User: The target is a prophage protein from Enterobacteriaceae.
Target sequence: MSQEITLQQAAERAHQIEVICALAEDYPGMMTDSESGAIIGLLKRLSGEVCVFLSDEQERRTLISNEKKCGGVHHVQ
Starting nanobody, numbered like the target in plain sequence order: QVQLQESGGGLVQPGGSLRLSCAASGDVGSIVLEGWYRQSPGKQRELVATILFNGITKHVYSVKGRFTISRENAKNAWYLQMNSLKPEDTGVYYCHALSSSVEDSWGQGTQVTVSS

A model of the two together, with the target as the first chain:
Amino acid sequence: MSQEITLQQAAERAHQIEVICALAEDYPGMMTDSESGAIIGLLKRLSGEVCVFLSDEQERRTLISNEKKCGGVHHVQ
Amino acid sequence: QVQLQESGGGLVQPGGSLRLSCAASGDVGSIVLEGWYRQSPGKQRELVATILFNGITKHVYSVKGRFTISRENAKNAWYLQMNSLKPEDTGVYYCHALSSSVEDSWGQGTQVTVSS
């Protein structure tokens, strides 16, 4: 998925992951295999968006740092 | 796509009660997480309570024991019963749905004001 999310959305995704984990931890009985699979799949998709966001942000910060070190002349829109 | 509509906000004295309602339409079968968020003046939007697709619920610390989230599957609706309201509960309350494809849907928000 190439969809870019905002910092606010990434923070919401992280909070959603935390909530789902807490709900699963507090589950009063045994989850079925189907329920466990659905929860794991959802967590995979949520964490994937957070990972992409963080990877993109790390790359952005590296590019900005390199521009400052090199005198930073860039095209202005 | 999922469309959400809130109702039930208003002005109430400390210690009072309100019941918020959220009605969902559209691709409601895709919803895996339903909830309520609020945004207090000068703060970021925060989770209040949520329901997972299998019916289990969670409330944040500040509202635990005072607020109760519930769902009515036949009407594709969920509710937030707010009791023992405090001035710090003042804010705009938003209903929220998360789809299985991790798409958010938000209501337009309903104002809750708790003041004497």
Each effect discussed here rests on how a structure prediction model scores the interface, so structures and outcomes alike are computed, not measured. I need a binder at least as good as the reference, which for now is the starting design. Does the I56V variant, in CDR2, clear that bar?

Advisor: Yes, it is predicted to match it, but no more. The model settles on no reliable placement for the nanobody with either side chain, so there are no contacts to compare. Isoleucine and valine are both greasy and differ by one carbon, a small change that may simply be too mild to matter. The reference keeps I56.

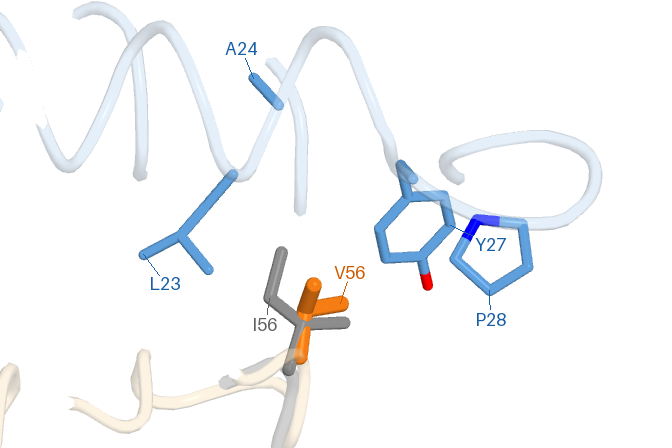
I56V in close-up, with the old side chain in gray, the new one in orange and target residues L23, A24, Y27 and P28 in blue. Here and below, any dashes link polar atoms that lie close in one sampled model; the text follows the consensus of the predictions, so the two can differ.

User: Next is V32E, in CDR1. Could you check whether it gives the target a stronger partner than the reference?

Advisor: Yes, a stronger partner, by prediction. V32 had no dependable position against the target, whereas E32 is placed against the target's L42. A greasy neighbor doesn't explain why an acid should help. The target's basic R45 lies close by, so charge attraction may contribute. E32 is carried into the reference.

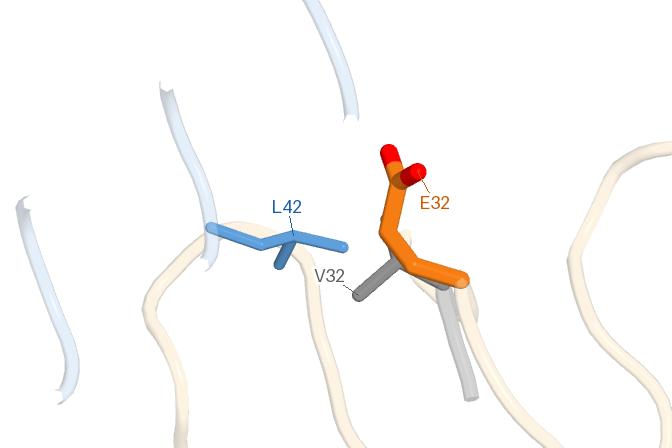
V32E in close-up, beside target residue L42.

User: Staying at that position, does E32Y weaken binding?

Advisor: Yes, it is predicted to. E32 rested against the target's L42, and with Y32 the model no longer finds a placement it can trust. Tyrosine is much bulkier than glutamate and carries no charge, so poor fit is one plausible reason. The reference keeps E32.

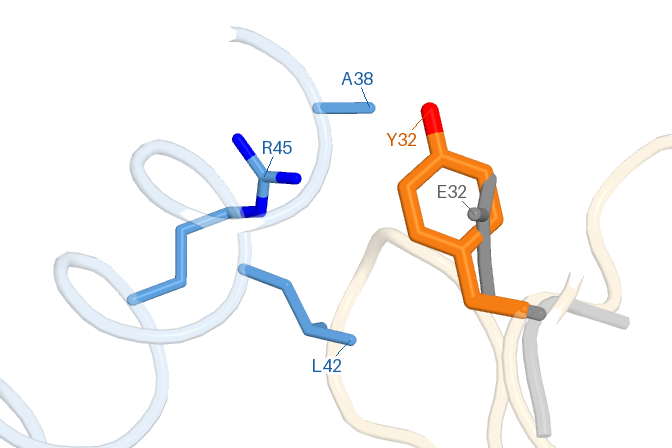
E32Y in close-up, with target residues A38, L42 and R45.

User: Now S100E, in CDR3. Is binding to the target worse or better with it?

Advisor: Neither; predicted binding is about unchanged. Residue 100 meets the target's R45 through a backbone hydrogen bond, and E100 keeps it. Since the backbone makes that bond, the side chain may have little say in it. The nanobody does shift: E32 trades L42 for a salt bridge with the target's R45, and L33 gains Q16 and I20, while Y37 loses H15 and K58 loses A22. The reference keeps S100.

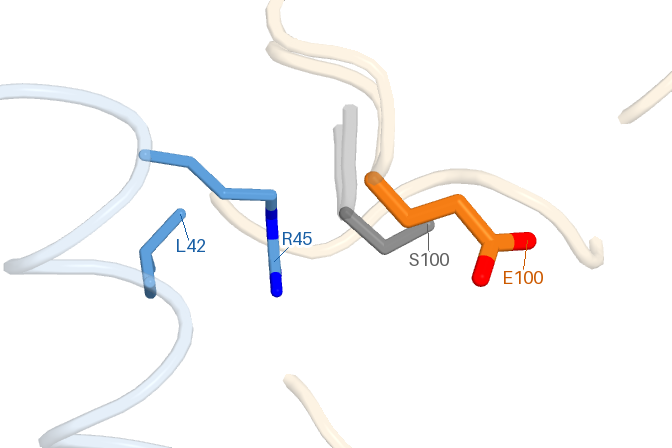
S100E in close-up, with target residues L42 and R45.

User: This round combines three mutations: F53L and T57E in CDR2, and V102T in CDR3. I need at least the reference's level. Does the variant clear that bar?

Advisor: Yes, and it is predicted to surpass it. F53 had lain against E35, A38 and I39, and L53 has no steady contact. Residue 57 moves from a light touch on L23 to equally light ones on Y27 and E35. T102 keeps V102's contacts with the target's R45 and L46, and adds a backbone hydrogen bond to R13 and a side-chain one to E49. The whole nanobody also shifts, with L33 now on Q16 and I20 and E32 in a salt bridge with the target's R45. Threonine's polar group may help near E49, but the three mutations can't be credited separately. All three join the reference.

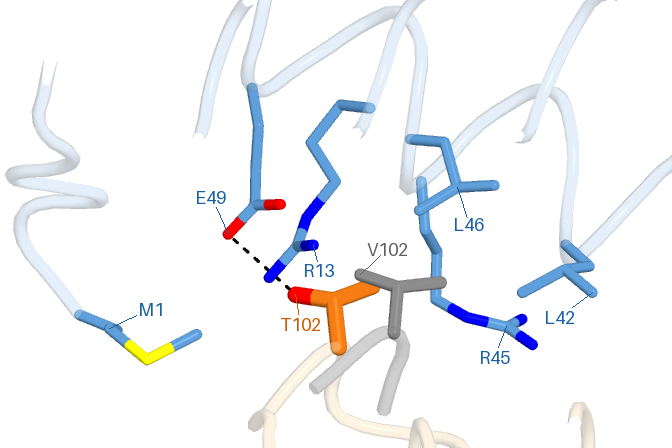
V102T in close-up, with target residues M1, R13, L42, R45, L46 and E49.

User: Four mutations come next: L33Y in CDR1, N54Y in CDR2, and H96F and L98D in CDR3. Do they give the target a stronger partner than the reference?

Advisor: No, a far weaker one, by prediction, and the reliable placement is lost. In the reference, L33 covers Q16 and I20, N54 sits on I39, H96 grazes Q16 and L98 lies against L46. L98D puts a charge where a greasy side chain met a greasy neighbor, which may be costly, but the round doesn't isolate it. None of the four is kept.

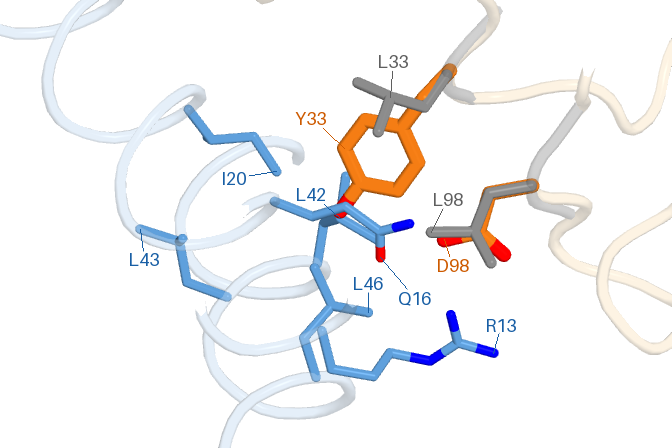
L33Y and L98D, with the variant laid onto the earlier design's pose, near target residues R13, Q16, I20, L42, L43 and L46.

User: A single mutation now, D104Y in CDR3. Does it weaken binding?

Advisor: Yes, by a wide margin in the prediction. D104 forms a salt bridge with the target's R13 and a hydrogen bond to Q9. With Y104 no trustworthy placement remains. Tyrosine has no negative charge to pair with R13, which probably accounts for much of the loss. As the only change, it points clearly to this position. D104 stays.

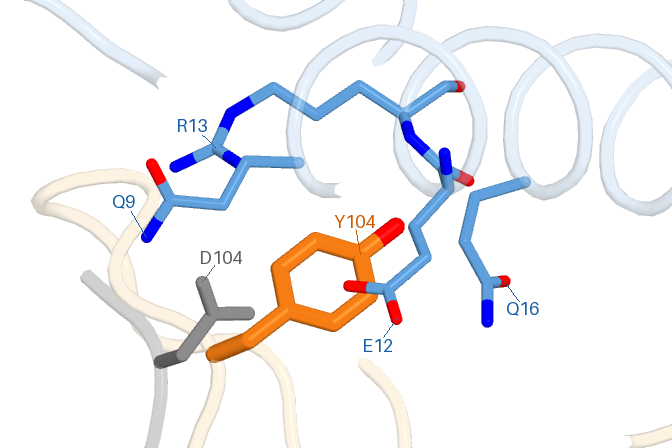
D104Y in close-up, with target residues Q9, E12, R13 and Q16.

User: Here are E32T in CDR1, L52F in CDR2, and L98I and S101Y in CDR3, all together. Is binding worse or better?

Advisor: Far worse, by prediction. Before the change, E32 touches L42 and pairs with the target's R45, L52 lies on I20 and I39, L98 meets L46, and S101 has no steady contact. Afterward no placement is dependable. E32T removes a charge that faced R45, one possible cost among four changes that can't be separated. The reference is unchanged.

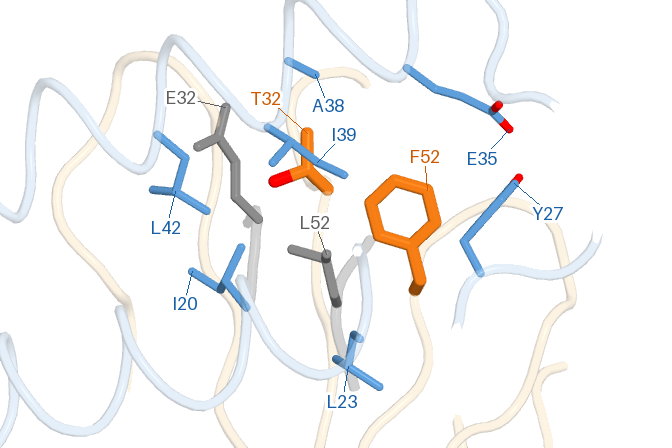
L52F and E32T in close-up, with target residues I20, L23, Y27, E35, A38, I39 and L42.

User: Another set of four: T50S in CDR2, and L98N, S101Y and D104K in CDR3. I need a match for the reference or better. Does this clear the bar?

Advisor: No, it is predicted to fall far short. T50 had rested on V19, L98 on L46, and D104 had paired with R13 and bonded to Q9, while S101 had no steady contact. The variant has no reliable placement. D104K sets a positive charge toward the positive R13, so repulsion is a likely contributor, though the other three changes may share the blame. All four are dropped.

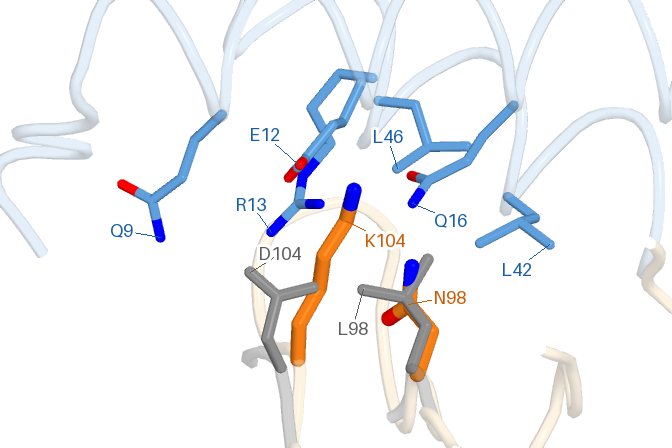
D104K and L98N, with the variant laid onto the earlier design's pose, near target residues Q9, E12, R13, Q16, L42 and L46.

User: Consider I56A and E57T in CDR2 with T102V in CDR3. Is this a stronger partner than the reference?

Advisor: No, a far weaker one, as modelled. I56 only grazes E35, and E57 only grazes Y27 and E35. T102 does more, with its backbone bond to R13, its side-chain bond to E49 and its contacts with the target's R45 and L46. No dependable placement survives the change. Valine can't make the bond to E49, but that alone seems a thin explanation for so large a drop, and the contacts don't settle it. The reference stays as it was.

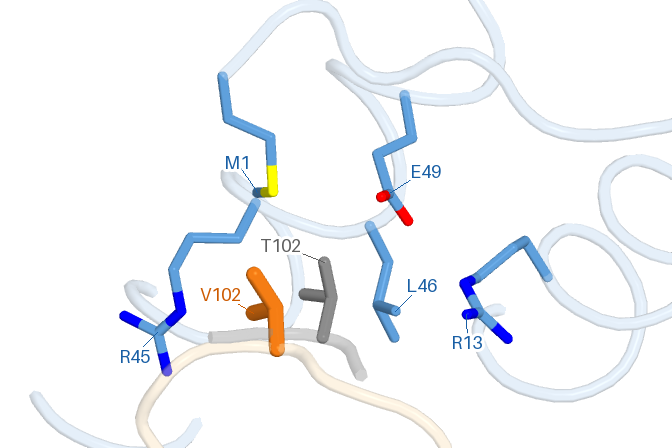
T102V, with the variant laid onto the earlier design's pose, near target residues M1, R13, R45, L46 and E49.

User: Does combining L33Y in CDR1 with S100M and S101H in CDR3 weaken binding?

Advisor: Yes, and the predicted drop is large. Yet the contacts hardly change: Y33 still covers Q16 and I20, M100 keeps the backbone bond to the target's R45, and H101, like S101, has no steady contact. The one listed loss is Y37's contact with E12. That doesn't explain the size of the drop, nor which mutation causes it. None is carried forward.

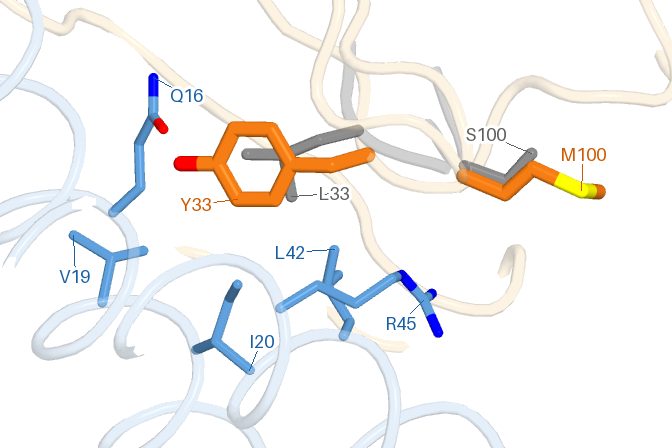
L33Y and S100M in close-up, with target residues Q16, V19, I20, L42 and R45.

User: S100E again, this time on the newer reference. Is binding worse or better?

Advisor: Neither; it is predicted to be about the same. E100 keeps the backbone hydrogen bond to the target's R45, just as S100 had it. This agrees with the earlier round and suggests that the side chain here matters little when serine becomes glutamate. S100 remains in the reference.

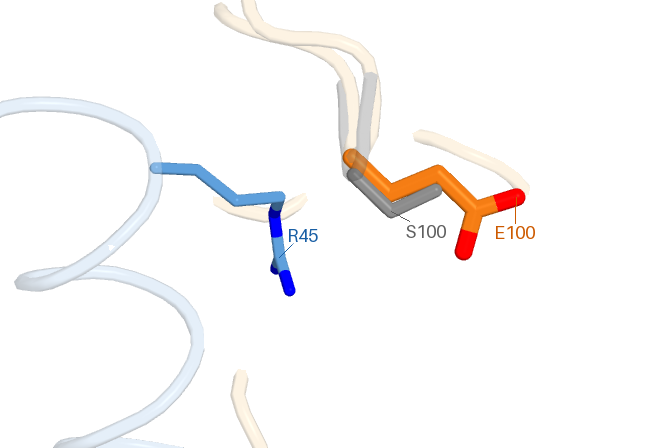
S100E in close-up, beside target residue R45.

User: Four mutations together: L33F in CDR1, T50A in CDR2, and S99D and T102A in CDR3. Does this variant reach at least the reference's level?

Advisor: Yes, and it is predicted to surpass it. F33 keeps Q16 and I20 and adds V19, where its larger greasy surface may help. A50 only brushes V19 and L23, and D99 lightly touches L42. A102 gives up the bonds to R13 and E49 but stays against the target's R45 and L46. Elsewhere, L53 gains E35 and I39, while E32 loses its firm contacts with L42 and R45. The gain belongs to the set, not to any one member. All four enter the reference.

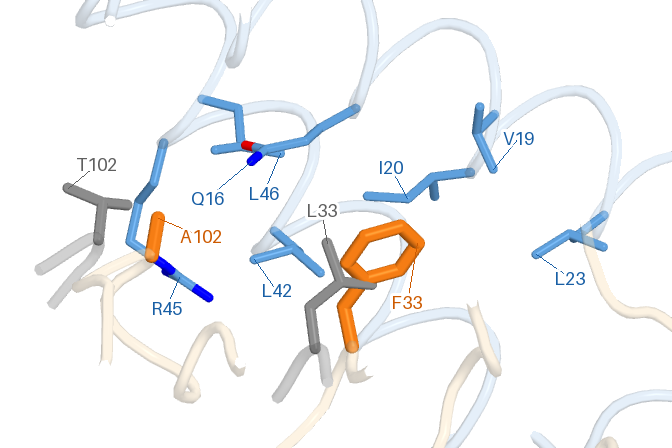
T102A and L33F in close-up, with target residues Q16, V19, I20, L23, L42, R45 and L46.

User: What about E103S, in CDR3? Is it a stronger partner than the reference?

Advisor: No, an equivalent one, by prediction. Neither E103 nor S103 has a steady contact with the target, so swapping a charged side chain for a small polar one probably has little to act on. The reference keeps E103.

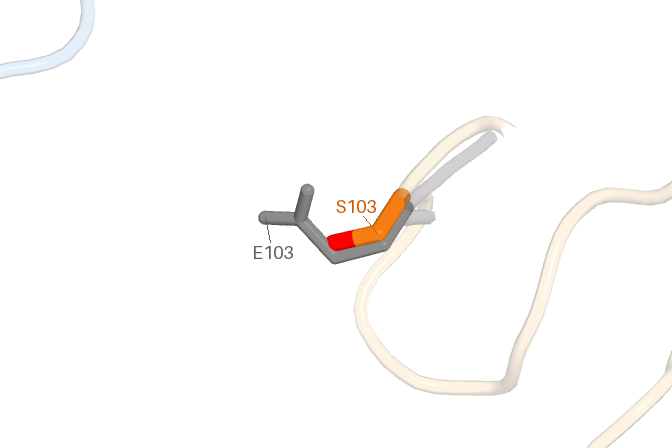
E103S in close-up, with no target residue near enough to be drawn.

User: Back to CDR1 with E32I. Does it weaken binding?

Advisor: No, it is predicted to strengthen it. E32 had come to only graze A38, L42 and the target's R45, and I32 sits firmly on A38 and L42. A greasy side chain likely suits those two better than a charged one whose salt bridge had already gone. L53 also gains Y27 and M31, and L98 gains L42. I32 is carried forward.

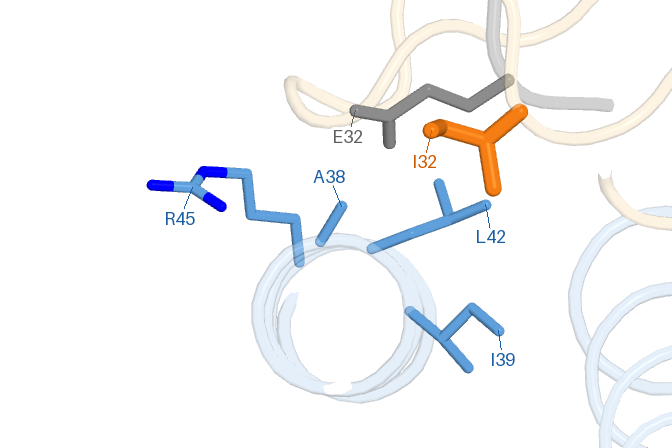
E32I in close-up, with target residues A38, I39, L42 and R45.

User: Now I32V in CDR1, L52P in CDR2, and A102K and D104N in CDR3. Is binding worse or better?

Advisor: Far worse, by prediction, with no reliable placement left. I32 had covered A38 and L42, and L52 had covered I20, L23, A24 and I39. A102 had a backbone bond to R13 and lay against the target's R45 and L46, while D104 paired with R13. D104N removes the charge facing R13, a plausible cost, but four changes at once leave the shares unknown. None is kept.

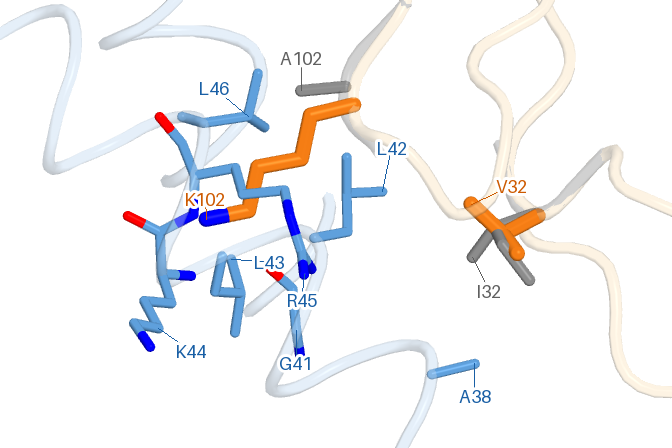
A102K and I32V, with the variant laid onto the earlier design's pose, near target residues A38, G41, L42, L43, K44, R45 and L46.

User: Which design is best overall, then?

Advisor: The one that entered the reference with E32I. It is predicted to be far better than the start, with a confidently modelled interface, and it carries E32I's isoleucine along with L33F, T50A, F53L, T57E, S99D and T102A.
Final design: QVQLQESGGGLVQPGGSLRLSCAASGDVGSIIFEGWYRQSPGKQRELVAAILLNGIEKHVYSVKGRFTISRENAKNAWYLQMNSLKPEDTGVYYCHALDSSAEDSWGQGTQVTVSS

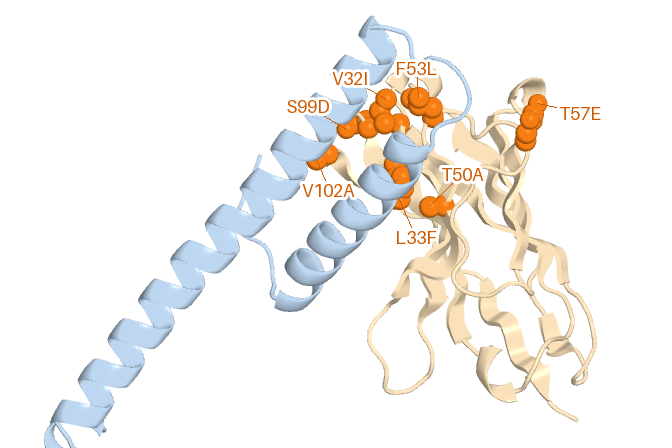
The whole final complex, with the target in pale blue, the nanobody in pale orange and the side chains that differ from the start as orange spheres.

User: So what does this target want from a binder?

Advisor: The predictions favor a greasy surface laid over the target's helices, anchored by a few well-placed charges. At binder position 32, isoleucine suits A38 and L42; glutamate served earlier, and tyrosine did worse. At 33, phenylalanine covers V19 and I20, though it arrived in a group, and tyrosine appeared only in groups that failed. L52 and L53 span I20, L23, A24, Y27, M31, E35 and I39, and L98 meets Q16, L42 and L46. Replacements at 52 and 98 failed every time, always in company, so keeping leucine there is the cautious choice.

Position 104 wants an acid facing R13. Tyrosine alone was far worse, and lysine and asparagine were in failing groups. At 102, a small side chain such as alanine fits beside the target's R45 and L46; lysine and a return to valine came only with failures. In the framework, the binder's own R45 pairs with the target's E12, and H59 bonds to the backbone of L23.

Positions 100 and 103 look tolerant of the single swaps tried. What to avoid is losing the charge at 104 and, more tentatively, putting polar or charged groups where L98 sits.